Designing an antibody Fv against a bacterial acyl-CoA thioester hydrolase

The target is a bacterial acyl-CoA thioester hydrolase, an enzyme that cleaves the thioester bond of acyl-CoA.

Target sequence: MKKHSTTLRVRYAETDQMGVVYHGNYAQYFEIGRTEWLRSMGVTYKYMEKTGIMLPVISLICNFKKSALYDDVLTVTTQLRKTPSVKIEFEYEITNQNQELICTGSTILAFINKEINKPTRCPKYILEKLEL

The site spans strand residues I58, K87, E91, I108 and A110, loop residues from R81 to V86 and around P119, and both ends of the chain. It mixes hydrophobic side chains with basic ones, including K82, K118 and R121.

Starting Fv: VH: EVQLQQSGPELVQPGASVKISCKTSGYNFTGRYMHWVKQSHGKSLEWIGGIDPHDGRTSYKQSFKDKATLTVDKSSSTAYMELNSLTSEDSAVYYCATDDLDYWGQGTLVTVSA VL: DILLTQSPAILSVSPGERVSFSCRASQSVVSFLHWFQQRINGSPRLLIEYADDLVSGIPSRFSGSGSGTDFTLTINSVESEDIADYYCQQNLIEPLTFGSGTKLEIK

Structure prediction before any mutation:
């Protein structure tokens, strides 16, 4: 599956008293990564939601390797784990400006038909844009 | 009409290997993940692993990581499972099934006998 | 791994009776819990997906309920063709896991 990388700079508000990124913020960095991954394939959350499909996170795993610091430049590399069905599964790797491994993780999201509030298969137009 | 047609029964000796095929039709082979499932006689179903035919990536249950090897041939729309170093504990019916477990092969009986 | 515990192991009922199958997960599977029928010498057949969605072509006497960790399959009025083993299965997280099954017998 294609990998996509995006970068971000750690802000002061994302760190705790000791200047270390609070662990909860890594979930937001994963969100940035998967959102940009989808956008690079021509898929946006905004359009998906406009057509009545929600994509909530149903599982999140973070493996912390090394602390990130204020003003670090982090690279979030995102990859699909497998071809989507009712679920879309992403893997993440976060490195700093020195290419040191900061965090790895994964998310499982489910396609939900908002009208009937039930799981549904990945829409065909999304599979086409992902070249699947 | 989706069909998953598996290869026929296998009678093999301990220590041997066997390769089971699962030929598919009626859907886009590279668009759906393929699962493999073991069922020992009189017992429940056990997930072995799966393969994404799009790029050949695999995932295995830990207990099968050194036992099973999953592959695909895109040109023939066929998935394969090879079982190595067979023992009597490997005697079972083996199924292939599509990603949502909504379509199943007919099963392949593997019998390991001395 | 998510353990699915089915009870009882065997259900023996008369035709026309209502029967319920229980499945309990060791941790929440949300609604990613599915029910299968397997007749003797047959492949598993998907009956109910996502806890309560009846699969097209499955008789309406079958229904499912539950969420999280506690799930039930119900046959409102058992027919002789329902003699089979019944399995629950979760596909929230790998490895995919199945319950130990409940055998339905008709007296």
């Amino acid at each position: 599956m294609k990998k996509h990388s995006t970068t971000l700079r750690v802000r002061y508000a994302e760190t705790d008293q000791m200047g270390v990124v609070y662990h909860g913020n890594y979930a937001q960095y994963f969100e940035i990564g998967r959102t940009e991954w989808l956008r690079s394939m021509g898929v946006t959350y905004k359009y998906m939601e406009k057509t009545g499909i929600m994509l909530p996170v149903i599982s999140l795993i973070c493996n912390f390797k090394k602390s990130a610091l204020y003003d670090d430049v982090l690279t979030v590399t995102t990859q699909l784990r497998k071809t989507p069905s009712v679920k879309i599964e992403f893997e993440y790797e976060i490195t700093n400006q020195n290419q040191e491994l900061i965090c790895t993780g994964s998310t499982i999201l489910a396609f939900i038909n908002k009208e009937i509030n039930k799981p549904t298969r990945c829409p065909k137009y999304i599979l086409e844009k992902l070249e699947l | 009409e989706v069909q998953l047609q598996q290869s026929g029964p296998e009678l093999v000796q301990p220590g041997a290997s066997v390769k089971i095929s699962c030929k598919t039709s009626g859907y886009n082979f590279t668009g759906r993940y393929m699962h493999w499932v073991k069922q020992s006689h009189g017992k429940s179903l056990e997930w072995i692993g799966g393969i994404d035919p799009h790029d050949g990536r695999t995932s295995y249950k830990q207990s099968f990581k050194d036992k099973a090897t999953l592959t695909v041939d895109k040109s023939s729309s066929t998935a394969y499972m090879e079982l190595n170093s067979l023992t009597s504990e490997d005697s079972a019916v083996y199924y292939c099934a599509t990603d949502d477990l909504d379509y199943w092969g007919q099963g392949t009986l593997v019998t390991v006998s001395a | 791994d998510i353990l699915l515990t089915q009870s009882p192991a065997i259900l023996s009922v008369s035709p026309g009776e209502r029967v319920s199958f229980s499945c309990r997960a060791s941790q929440s599977v949300v609604s990613f819990l599915h029910w299968f029928q397997q007749r003797i010498n047959g492949s598993p057949r998907l009956l109910i997906e996502y806890a309560d969605d009846l699969v097209s072509g499955i008789p309406s006497r079958f229904s499912g309920s539950g969420s999280g960790t506690d799930f039930t399959l119900t046959i409102n009025s058992v027919e002789s063709e329902d003699i089979a083993d019944y399995y629950c299965q979760q596909n929230l997280i790998e490895p995919l896991t199945f319950g130990s099954g409940t055998k339905l017998e008709i007296k």

Numbering runs sequentially along each chain, and residues without a heavy-chain or light-chain label belong to the target. Nothing here was made or tested; all structures and binding effects are computed.

1. Heavy-chain D100V replaces a CDR-H3 aspartate that forms a salt bridge with R121. With this mutation, predicted binding improves, and the variant becomes the best design so far. The valine only grazes S85, V86 and R121. Heavy-chain D99 now packs against S85, while light-chain E94 loses its salt bridge to R81. Since heavy-chain D99 already pairs with R121, a neighbouring carboxylate may not repay the cost of shedding its water.

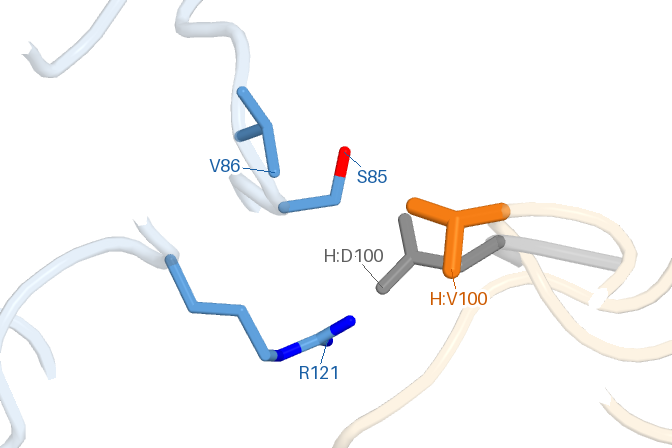
Heavy-chain D100V beside S85, V86 and R121, with the old side chain gray, the new one orange and target residues blue. These views use one predicted model apiece and draw its polar contacts as dashes; only those that persist from model to model count as bonds in the text.

2. Heavy-chain R57M changes an arginine that hydrogen-bonds to the backbone of L80 and R81, and light-chain Y50R changes a tyrosine lying against V86 and P119. If both are introduced, binding is expected to weaken sharply. The model finds no reliable pose. Methionine cannot make those hydrogen bonds, and arginine brings positive charge to a hydrophobic patch flanked by basic residues, so either could be responsible.

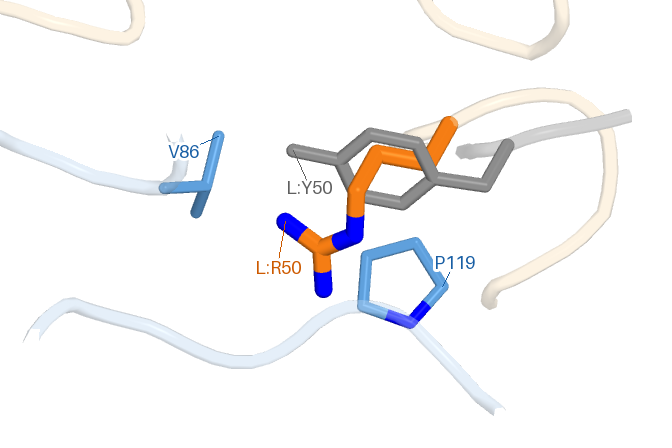
Light-chain Y50R with target V86 and P119.

3. Heavy-chain R32Y removes a positive charge close to R121, and heavy-chain Y33L replaces a ring resting on K82. The pair is worth a look, because it severely impairs predicted binding. The Fv can no longer be placed with confidence. Relieving charge repulsion ought to help, which makes me suspect the loss of the ring against the lysine, though the mutations are not separated.

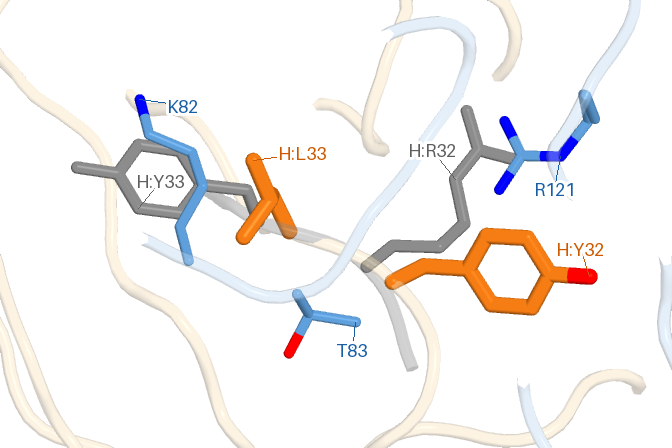
Heavy-chain Y33L and R32Y with target K82, T83 and R121.

4. Light-chain F32S, Y50M and I93S come together. The phenylalanine packs against I58 and K87, the tyrosine covers V86 and P119, and the isoleucine brushes S59 and I108. With all three, modelled binding weakens greatly, and no dependable pose emerges. Stripping this much aromatic and aliphatic surface probably leaves the target's hydrophobic residues poorly covered.

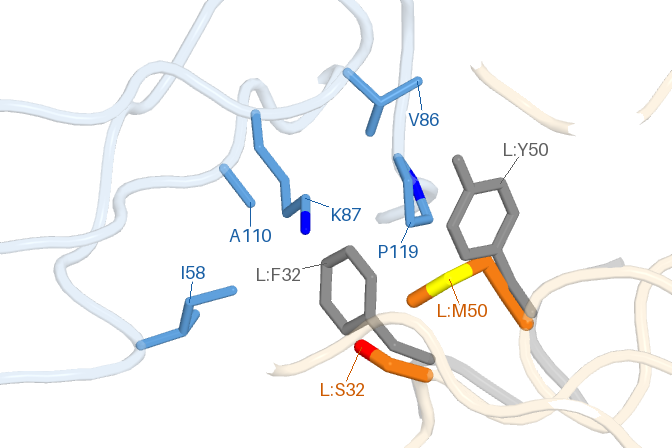
Light-chain Y50M and F32S, laid onto the earlier design's pose, with target I58, V86, K87, A110 and P119.

5. Heavy-chain V100I adds a methylene to the valine that skims S85, V86 and R121. If it is introduced, predicted binding weakens, so valine stays. Isoleucine touches the same residues just as lightly. The contacts do not explain the loss, although the extra bulk evidently buys no new packing.

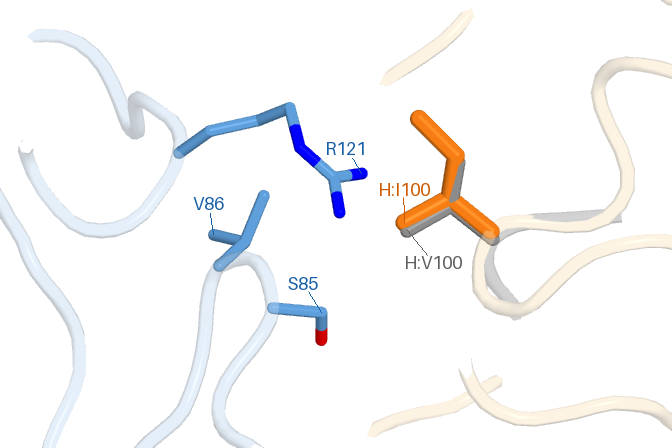
Heavy-chain V100I with target S85, V86 and R121.

6. Heavy-chain D52N alters the CDR-H2 aspartate that hydrogen-bonds to both the backbone and side chain of T83. This mutation merits attention, because on its own it greatly impairs computed binding and leaves the pose uncertain. Asparagine is nearly the same shape, but it is neutral and swaps an acceptor oxygen for a donor group. I infer that T83 needs the carboxylate itself.

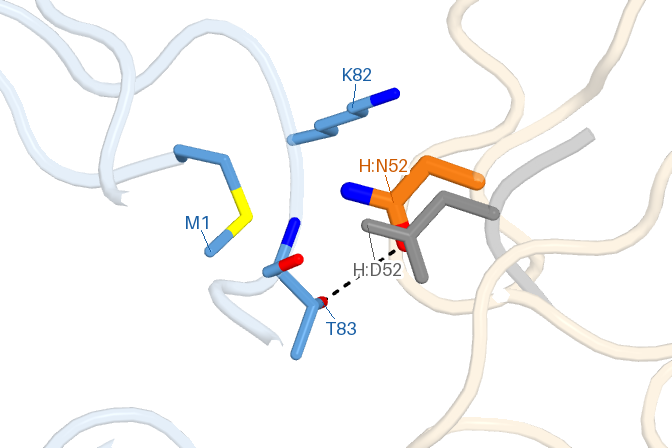
Heavy-chain D52N with target M1, K82 and T83.

7. Heavy-chain L101F enlarges a residue with no persistent target contact, and light-chain N91D changes one whose backbone hydrogen-bonds to K87. With these mutations, predicted binding holds about steady, and neither is kept here. The phenylalanine also makes no lasting contact, and the backbone bond survives, as it can with a different side chain. Light-chain E94 regains its salt bridge to R81, without evident benefit.

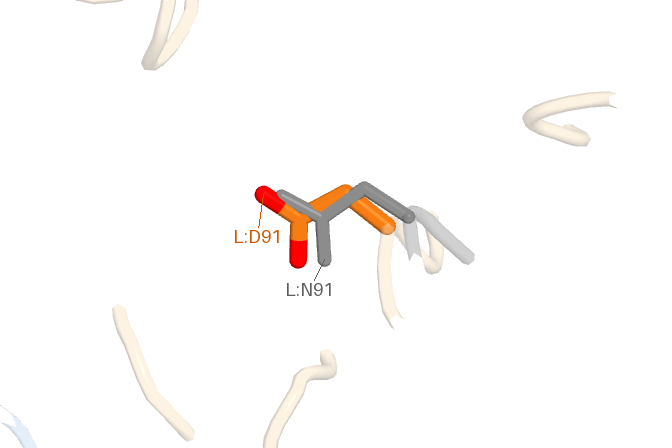
Light-chain N91D, with no target residue close enough to be drawn.

8. Heavy-chain D52I replaces the partner of T83. Alongside it, light-chain Y50V shrinks the residue over V86 and P119, and light-chain D53E lengthens one that packs and forms a salt bridge with K118. If all three go in, binding is expected to fall steeply. No convincing pose is found. Given variant 6, losing the heavy-chain carboxylate could be enough, so we learn little about the light-chain mutations.

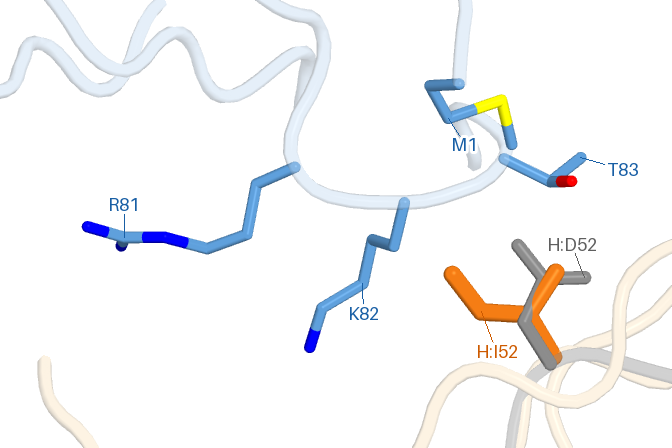
Heavy-chain D52I, laid onto the earlier design's pose, with target M1, R81, K82 and T83.

9. Light-chain S31I changes a CDR-L1 serine with no stable target contact, and light-chain N91D returns at the backbone link to K87. The combination is worth examining, because it improves predicted binding and becomes the best design so far. The isoleucine packs against P119, and the backbone bond persists. Extra hydrophobic cover for the proline is the likeliest explanation, particularly as variant 7 also carried light-chain N91D and gained nothing, but neither mutation is tried alone.

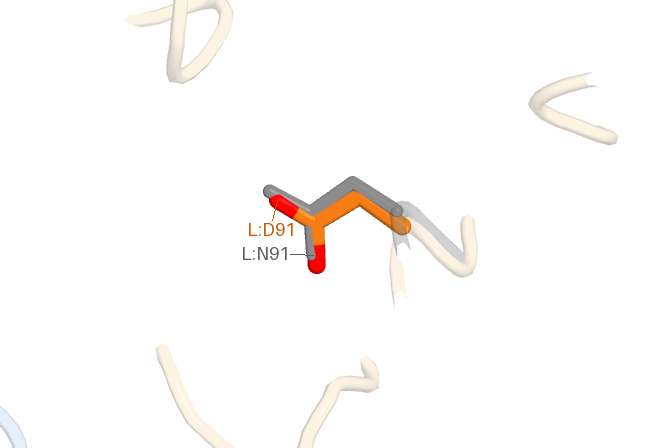
Light-chain N91D, with no target residue near enough to show.

10. Heavy-chain R32K keeps the positive charge near R121, heavy-chain D52L removes the hydrogen-bonding partner of T83, and light-chain I31L reshapes the contact with P119. With this set, modelled binding is far weaker, and the model cannot settle on a pose. Leucine has no way to satisfy the polar groups of T83, which could account for the result whatever the milder mutations do.

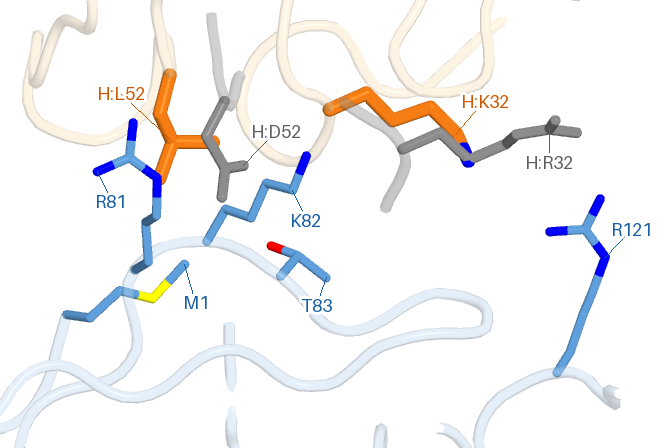
Heavy-chain D52L and R32K with target M1, R81, K82, T83 and R121.

11. Heavy-chain R57K alters the arginine that lies against R81 and hydrogen-bonds to the backbone of L80 and R81. It comes with light-chain D53S, at a residue that packs and pairs with K118, and light-chain E94D, at one forming salt bridges with R81 and K82. If these are introduced, predicted binding improves, and all three carry forward in the best design so far. The new lysine barely reaches R81 and E91, the serine hydrogen-bonds to K118, and the aspartate only grazes K82. These thinner contacts do not explain the gain. They do suggest that the lost interactions are dispensable, perhaps because light-chain D52 still pairs with K118 and exposed salt bridges often contribute little.

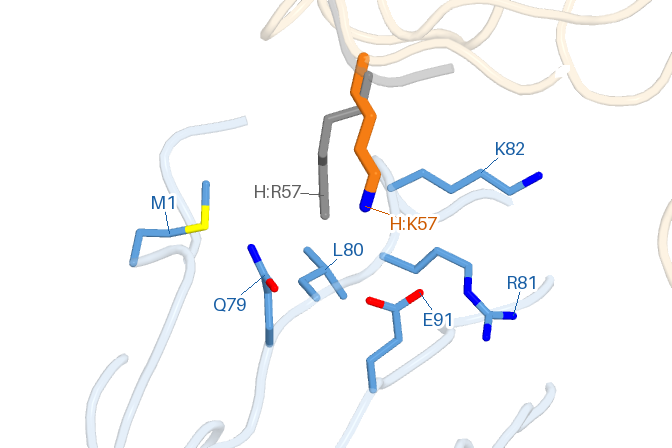
Heavy-chain R57K with target M1, Q79, L80, R81, K82 and E91.

12. Heavy-chain G31D adds a side chain where glycine just touches T83, and heavy-chain D52Y replaces the aspartate hydrogen-bonded to that threonine. The pair deserves a look, because it strongly impairs predicted binding. The pose shifts, with the tyrosine resting on T83 and the new aspartate brushing K124. Heavy-chain H54 gains a hydrogen bond to E131 and light-chain D94 a salt bridge to K82, but heavy-chain Y33, H54 and D99 lose their packing on K82, L132 and S85, respectively. A bulky ring replacing the carboxylate plausibly pushes the heavy chain out of register.

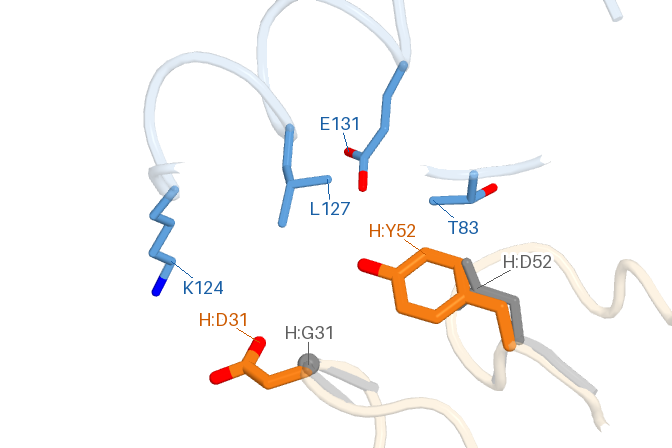
Heavy-chain D52Y and G31D, with the old binder laid onto the new pose, beside target T83, K124, L127 and E131.

13. Light-chain I93V trims a CDR-L3 residue in glancing contact with I108. With this mutation, computed binding stays about the same, and isoleucine is retained. Valine touches I108 just as lightly, so the missing methylene probably contributes little.

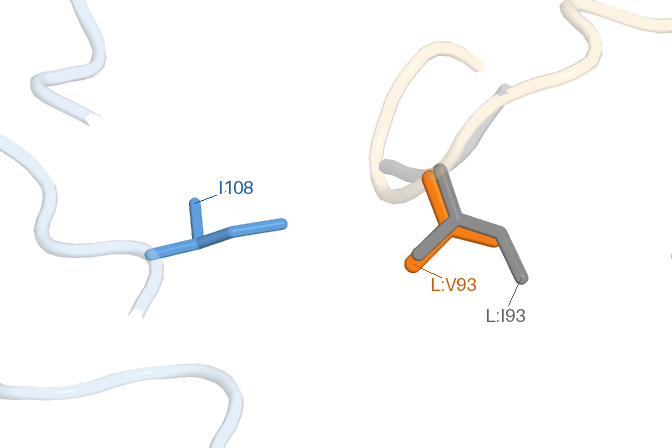
Light-chain I93V with target I108.

14. Heavy-chain H54L replaces a histidine packed against L132, and light-chain F32V replaces the ring over I58 and K87. If both are made, binding is expected to weaken drastically. No trustworthy pose remains. Both replacements are hydrophobic, so the size and flat shape of one or both rings may be what matters. Variant 4 also lost this phenylalanine, again among other mutations.

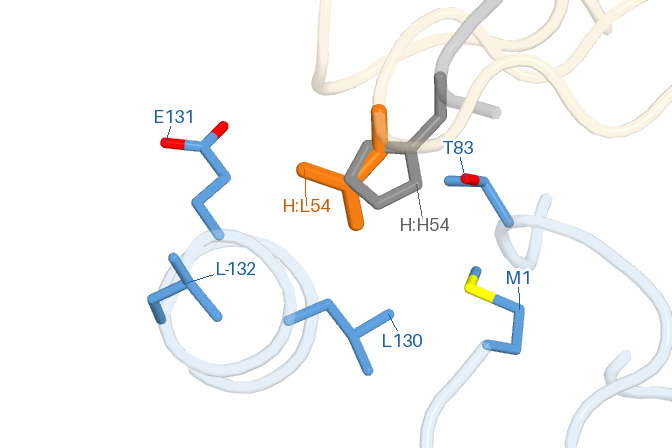
Heavy-chain H54L with target M1, T83, L130, E131 and L132.

15. Heavy-chain R32W replaces the positive charge near R121, heavy-chain D55N changes a residue that now has no consistent target contact, and heavy-chain V100A shortens the valine skimming S85 and R121. The set is worth a look, because it greatly impairs predicted binding. Tryptophan packs against R121, asparagine grazes M1, and alanine retains only a light touch on R121. Heavy-chain D99 loses the S85 packing that appeared with the valine. Alanine may be too small to support that loop arrangement, though the other mutations could share the blame.

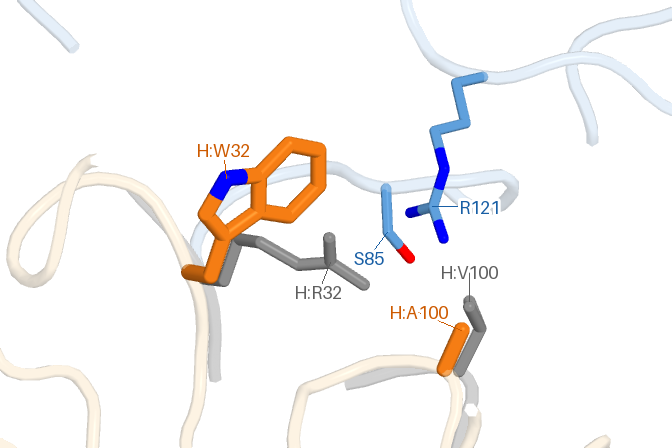
Heavy-chain R32W and V100A with target S85 and R121.

The best design overall is variant 11, carrying heavy-chain R57K and D100V with light-chain S31I, D53S, N91D and E94D. Its predicted binding is far better than that of the starting Fv, and its interface is modelled with confidence.

Final Fv: VH: EVQLQQSGPELVQPGASVKISCKTSGYNFTGRYMHWVKQSHGKSLEWIGGIDPHDGKTSYKQSFKDKATLTVDKSSSTAYMELNSLTSEDSAVYYCATDVLDYWGQGTLVTVSA VL: DILLTQSPAILSVSPGERVSFSCRASQSVVIFLHWFQQRINGSPRLLIEYADSLVSGIPSRFSGSGSGTDFTLTINSVESEDIADYYCQQDLIDPLTFGSGTKLEIK

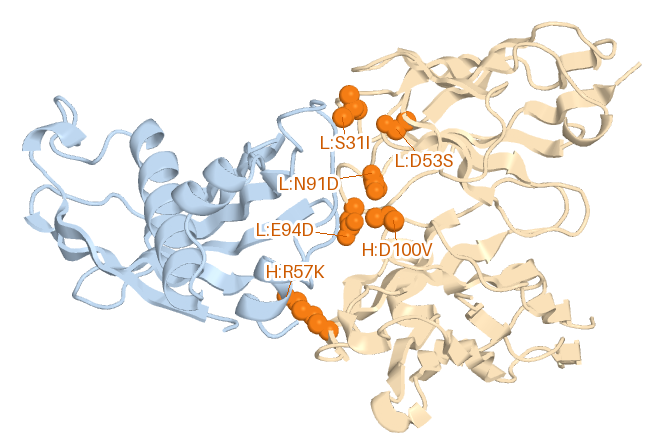
The whole final complex, with the target pale blue, the binder pale orange and side chains that differ from the start as orange spheres.

The predictions most clearly favor aspartate at heavy-chain 52, hydrogen-bonded to T83. Every variant replacing it is modelled to bind far worse, even with asparagine alone. They also favor valine at heavy-chain 100 over aspartate or isoleucine, beside the heavy-chain D99 that pairs with R121.

The favored packing comes largely from rings: heavy-chain Y33 on K82, heavy-chain H54 on L132, light-chain F32 on I58 and K87, and light-chain Y50 on V86 and P119. Replacing them looks risky, though each is changed only in combination. Light-chain I31 and L92 add aliphatic cover for P119 and I58, while the backbone at light-chain 91 and 92 holds K87. For K118, the favored arrangement is an aspartate at light-chain 52 with a small polar neighbour at 53.

Avoid choosing mutations simply to match this site's positive charges. The predictions tolerate losing several salt bridges, and even leave heavy-chain R32 near R121, while favoring designs that keep the carboxylate at T83 and the hydrophobic surface covered.